Interviewer: The target is a DUF4430 domain-containing protein from Nibribacter, possibly just one domain of it: MAQASQPEKELTVTLNGKPINFEEKYSIDQLRGKLDFTIKDANLVKVTIYLIRGALPFNIYTINGPDDYKDFQFAEWLKGNKGKAKEGKGFQHAKRGDRVLFEYVWDGGASAVNLHLK

The starting binder is a nanobody, numbered sequentially along its chain: QVQLQESGGGLVQAGGSLRLTCALSERSFNISLLGWFRQPPGKEREFVASLHWISGITHYTDSVKGRFTISRDNAENTLYLQMNSLKTEDTAVYYCAALKRIPGSSSDFKWYWGQGTQVTVSS

Computed backbone of the complex, before any changes:
Amino acid sequence: MAQASQPEKELTVTLNGKPINFEEKYSIDQLRGKLDFTIKDANLVKVTIYLIRGALPFNIYTINGPDDYKDFQFAEWLKGNKGKAKEGKGFQHAKRGDRVLFEYVWDGGASAVNLHLK
Amino acid sequence: QVQLQESGGGLVQAGGSLRLTCALSERSFNISLLGWFRQPPGKEREFVASLHWISGITHYTDSVKGRFTISRDNAENTLYLQMNSLKTEDTAVYYCAALKRIPGSSSDFKWYWGQGTQVTVSS
């Protein structure tokens, strides 16, 4: 009964031009720099980024267009800031064992991938 | 503002089942996450289950994995919690919740809560 399904589109996340390998765990110090997002042969519509401990996010950032993307400060976001210059409130610093969930939408569907922190 | 209303609570014997329902007042939202929380007698409110709106990814607290199932019905704008194999330690007021983006913000989110429904599991 198995129906072959279309493979989900993979999100490529780069940090200072270097691809993140989602099979690896990263320390917070390794995650300094600017994120870029691409998806092969599709139009990326939206990315929502969750910083999660256990079951619940404690920081979230939504990228709907280049202004959201242009201003996003990933390293500050990992420190519990809202992902823009330190003008918003933040509650908690990211710690080992947390994860960063990239939930993404393209013009043919939606999927998600976890980046695990060490 | 989104309003959430729980129903389906009650008294049940251990080993039994209940299905909680959460009706949401608005159809079109900037919702990122839906969830169920509970407050046992004399304890703080604790996480039970969550469902990511777009991706459908779910998460459960360890004590309910394999027994509880979170789901939604978009046509009815309703969130469910199916609770099977209930134990006395599941006794609590259960709350549904929505995590919603504040309009005009990339990063400002707020939790909206229902009023709660009592679940009592007797031995």

How does it sit?

Designer: All structures and outcomes here are computed, with each replacement judged by a predicted interface rather than by experiment. The binder's CDR1 touches target Y50 and P57, while CDR2 reaches Y50, A55, L101, E103 and V105. Framework F37 and F47 cover target L56. CDR3 lies along target I60 to T62 and makes polar contacts with D68 and K82.

Interviewer: What does H to F at position 52, in CDR2, do?

Designer: Predicted affinity is essentially unchanged. Histidine rests on target Y50, and phenylalanine adds I52, L101 and E103 without evident benefit. The starting design remains the incumbent.

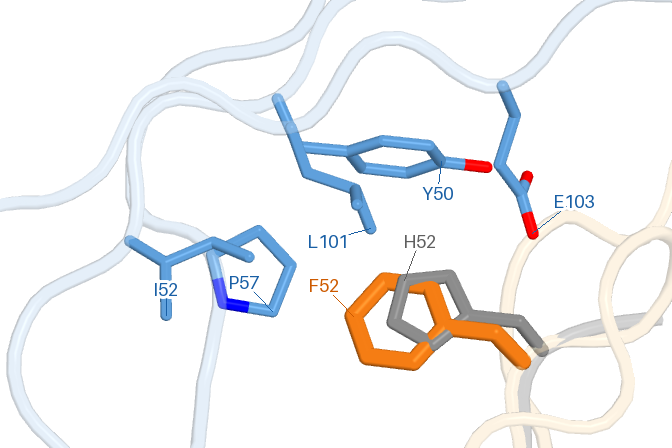
H to F at position 52 near target Y50, I52, L101 and E103, with the old side chain gray, the new orange and target residues blue. These views use one predicted model apiece and draw its polar contacts as dashes; the description keeps to bonds found in a majority of the models.

Interviewer: And S to A at position 32, in CDR1?

Designer: That candidate outperforms in silico and becomes the incumbent. Both residues sit against target Y50, so the contacts don't explain the gain. Perhaps a methyl suits the aromatic ring better than a hydroxyl that prefers water.

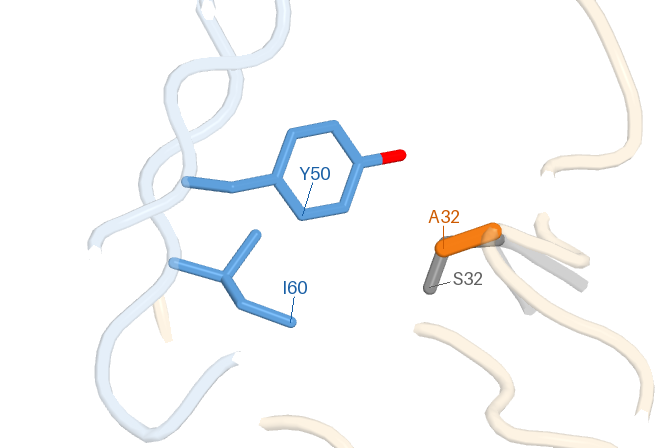
S to A at position 32, beside target Y50 and I60.

Interviewer: With A32 in place, what about H to I at position 59?

Designer: It falls far behind in the prediction. In the incumbent, this CDR2 histidine touches target A55 and hydrogen-bonds to target R99. Isoleucine cannot make that bond, which may be why no reliable pose emerges.

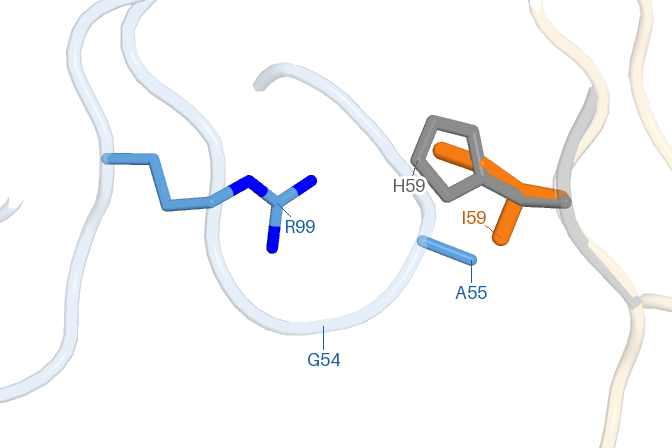
H to I at position 59, overlaid on the earlier pose near target A55 and R99.

Interviewer: How does H to F at position 52 fare alongside A32?

Designer: Now predicted affinity decreases sharply. The pose shifts, and the ring trades target Y50 for E103. Binder F37 leaves target L56, and binder S107 loses a hydrogen bond to target E87. A replacement that is neutral in one sequence can be costly in a nearly identical one.

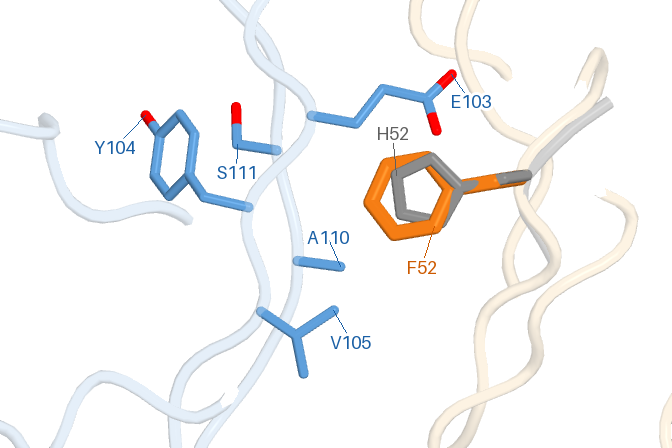
H to F at position 52 in the new pose, near target E103 and V105.

Interviewer: In CDR3, what about S to R at position 106?

Designer: The calculation strongly disfavors it. Serine lies against target Y61 and hydrogen-bonds to D68 and the T62 backbone. Arginine, probably too long for that niche, ends up in another pose by target H116, near the like charge of K25.

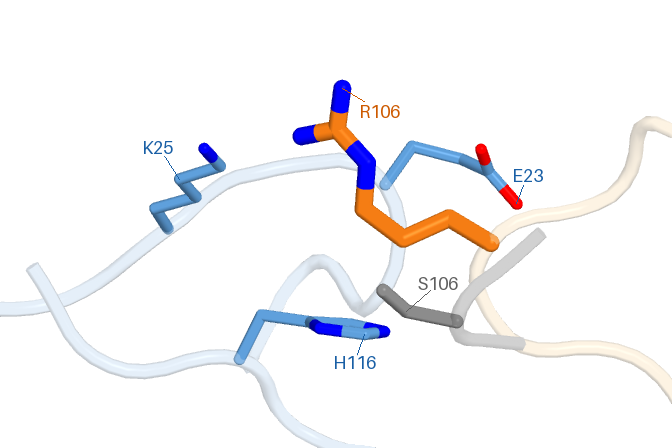
S to R at position 106 in the new pose, near target K25 and H116.

Interviewer: And S to T at position 107?

Designer: It is a poorer predicted binder. Threonine keeps target K82 and adds Y61, but loses the hydrogen bond to E87. Binder S106 switches its bond from target D68 to K84, and binder R101 nears the similarly positive target K46. One extra methyl seems to disturb the loop's polar network.

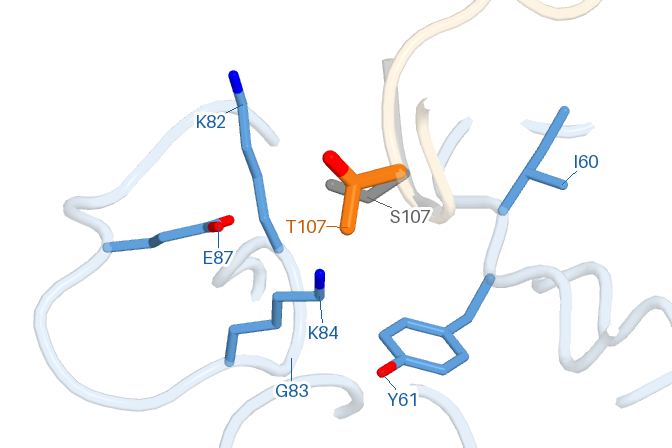
S to T at position 107, near target Y61, K82 and E87.

Interviewer: What follows from D to S at position 108?

Designer: The candidate underperforms in silico. Aspartate forms a salt bridge with target K82, whereas serine finds no lasting partner and the binder docks differently. The charge pair probably helps locate CDR3.

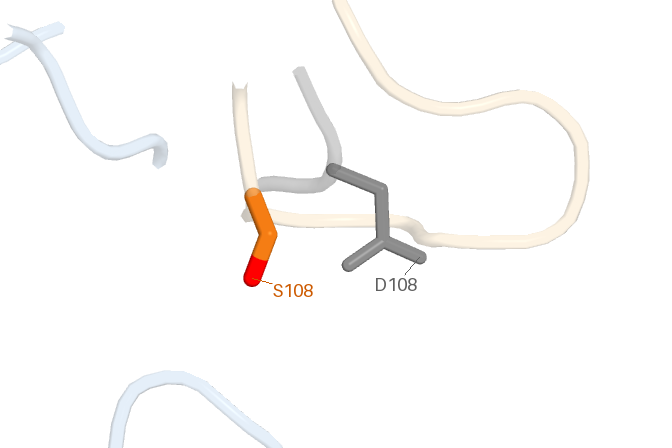
D to S at position 108 in the new pose, with no target residue close enough to draw.

Interviewer: How about S to F at position 106?

Designer: It comes out far behind in the prediction. Serine's bonds to target T62 and D68 vanish, and in a different pose the ring lies against target E23 to K25 and H116. The original site appears unsuited to a bulky, nonpolar group.

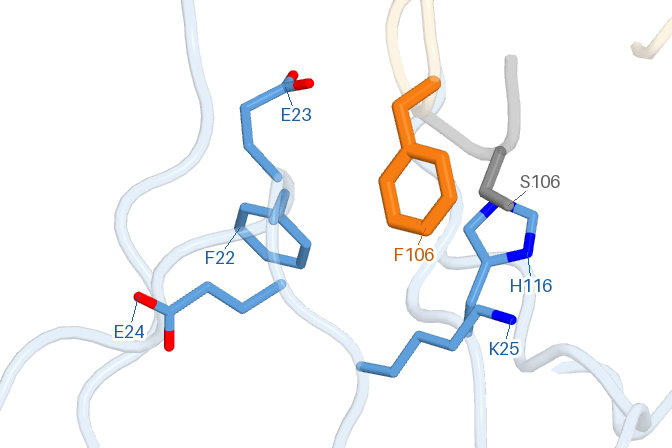
S to F at position 106 in the new pose, near target E23, E24, K25 and H116.

Interviewer: What does L to V at position 99 give?

Designer: A much poorer predicted binder. This CDR3 leucine presses on target I60, and with valine no dependable pose appears. Shorter and branched nearer the backbone, valine may not reach that hydrophobic partner.

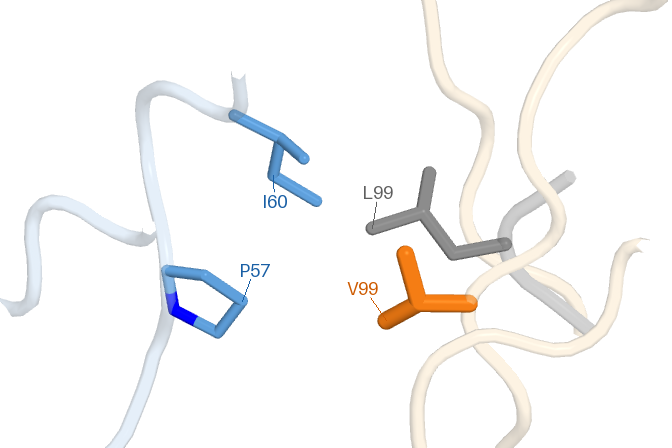
L to V at position 99, near target P57 and I60.

Interviewer: And S to N at position 106?

Designer: Predicted affinity decreases steeply, and the binder cannot be placed with confidence. Asparagine can hydrogen-bond, so polarity alone seems insufficient. Serine's size and geometry probably matter beside target T62 and D68.

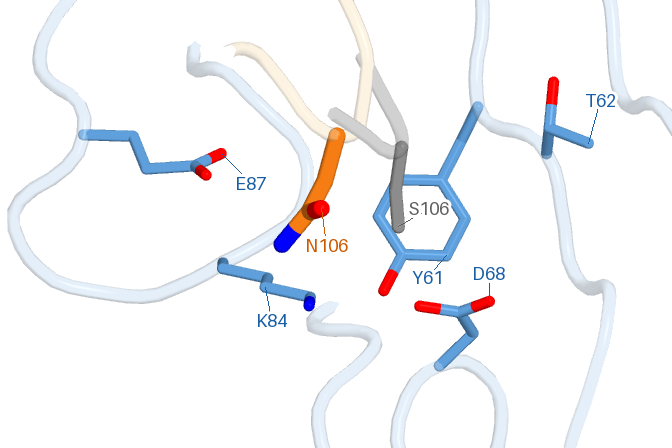
S to N at position 106, overlaid on the earlier pose near target Y61, T62 and D68.

Interviewer: What about S to G at position 107?

Designer: It underperforms badly in silico, leaving no trustworthy pose. Glycine lacks the hydroxyl available to target E87, offers less surface to K82, and may loosen the loop.

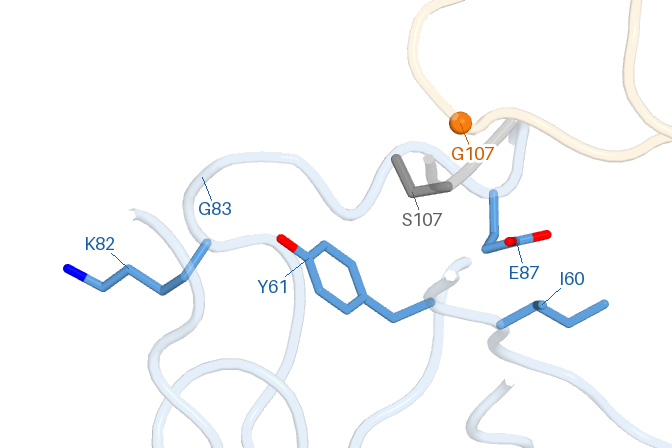
S to G at position 107, near target K82 and E87.

Interviewer: How does H to W at position 52 compare?

Designer: The calculation disfavors it. Tryptophan keeps target Y50 and adds I52, P57 and L101, but other contacts rearrange. Binder S55 loses its backbone bond to target E103, binder I57 leaves target L101, and binder L99 moves from target I60 to P57. The larger ring seems to gain contacts at its neighbours' expense.

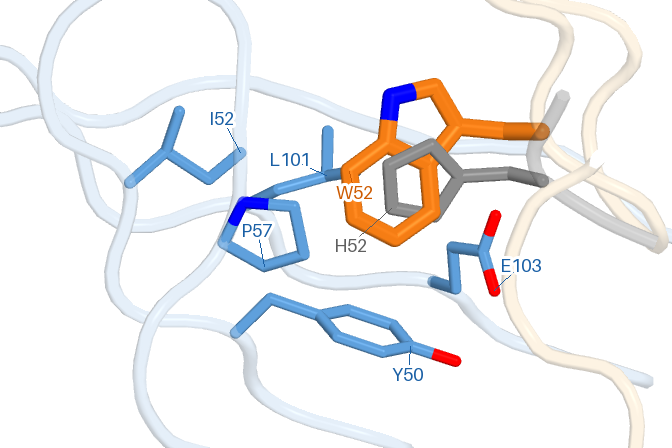
H to W at position 52, near target Y50, I52, P57 and L101.

Interviewer: And S to V at position 106?

Designer: This is a far poorer predicted binder, with no credible pose. Valine is fairly small, but has no hydroxyl for target D68, and its branching may hinder the backbone pairing with T62.

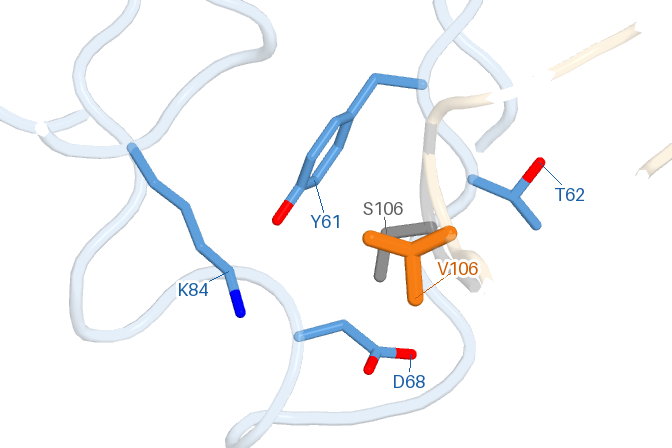
S to V at position 106, near target Y61, T62 and D68.

Interviewer: In CDR2, what does S to Q at position 55 do?

Designer: Predicted affinity decreases greatly. Serine hydrogen-bonds to target E103 through both backbone and side chain, while the glutamine candidate has no convincing pose. Its longer side chain may overshoot that close arrangement.

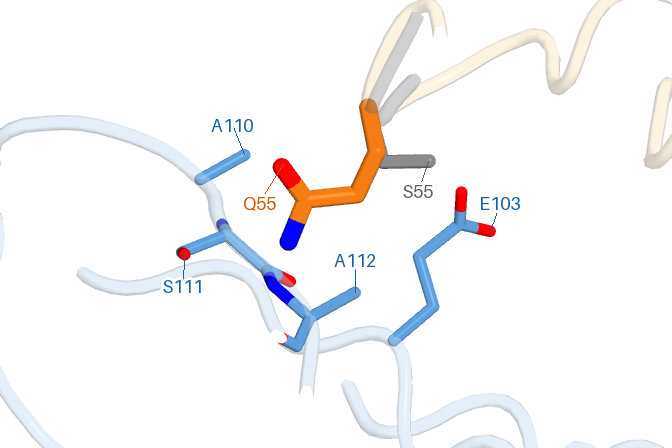
S to Q at position 55, overlaid on the earlier pose near target E103 and S111.

Interviewer: What about R to Y at position 101, in CDR3?

Designer: It is heavily disfavored by the calculation. Arginine lies against target T62, but tyrosine only grazes T62 and K46. The pose shifts, and binder H59 leaves target A55. A rigid ring may fit less well than a flexible chain.

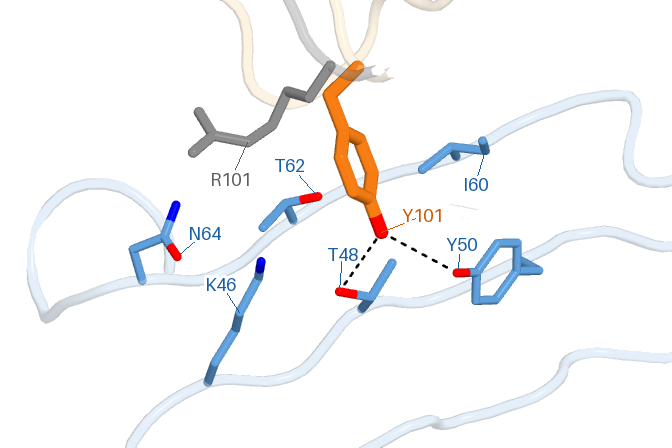
R to Y at position 101, near target K46 and T62.

Interviewer: And I to A at position 54, in CDR2?

Designer: It comes out ahead in the prediction and becomes the incumbent. Isoleucine touches target E103 and V105, and alanine keeps only E103. Binder S55 gains target S111, binder I57 moves from target L101 to A112, and binder W111 regains target L56. Removing bulk may let the loop settle against the neighbouring strand.

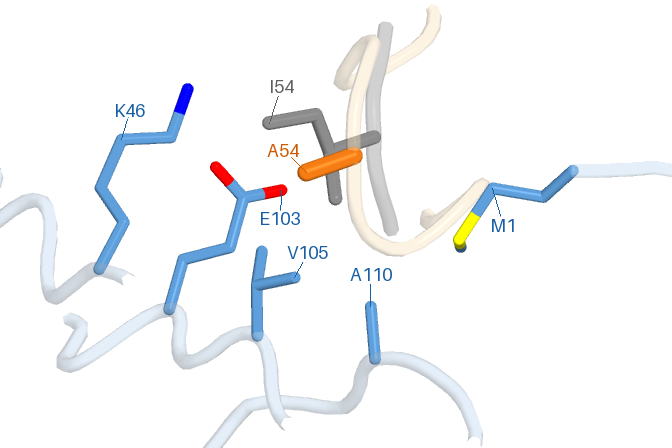
I to A at position 54, near target E103, V105 and A110.

Interviewer: With A32 and A54, what does H to I at position 52 do?

Designer: That candidate substantially underperforms in silico. Isoleucine keeps target Y50 and adds E103, while binder S107 loses a hydrogen bond to the target K82 backbone. The local contacts don't readily explain so large a drop.

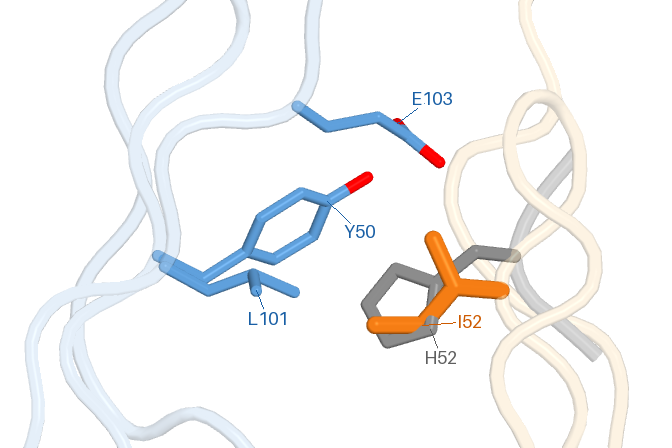
H to I at position 52, near target Y50, L101 and E103.

Interviewer: Which design is best overall?

Designer: The one carrying S to A at position 32 and I to A at position 54: QVQLQESGGGLVQAGGSLRLTCALSERSFNIALLGWFRQPPGKEREFVASLHWASGITHYTDSVKGRFTISRDNAENTLYLQMNSLKTEDTAVYYCAALKRIPGSSSDFKWYWGQGTQVTVSS

It is a far better predicted binder than the start, although confidence in its interface is only moderate.

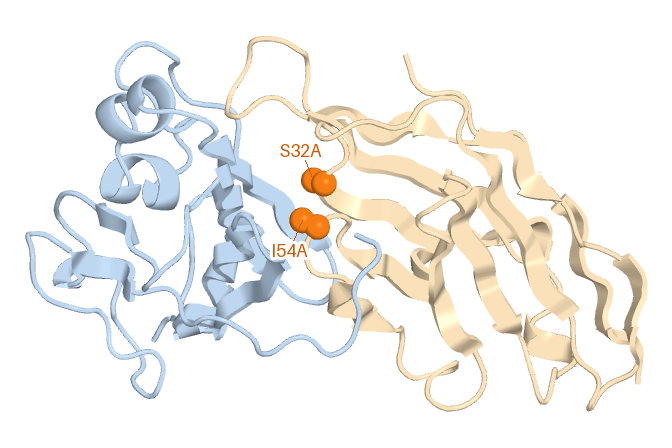
The final complex, with the target pale blue, the binder pale orange and the changed side chains as orange spheres.

Interviewer: What does this target want from a binder?

Designer: The predictions favor small residues at close contacts: alanine at binder position 32 against target Y50, and alanine at 54 and serine at 55 against target E103. In CDR3, they favor serine at 106 for target T62 and D68, serine at 107 and aspartate at 108 for target K82, leucine at 99 for target I60, and arginine at 101 beside T62. Histidines are preferred at binder positions 52 and 59. The binder's F37, F47 and W111 cover target L56, though no candidate tests them.

The calculations argue against enlarging those serines, shortening the leucine, removing the salt bridge, or adding hydrophobic bulk merely to touch more of the target.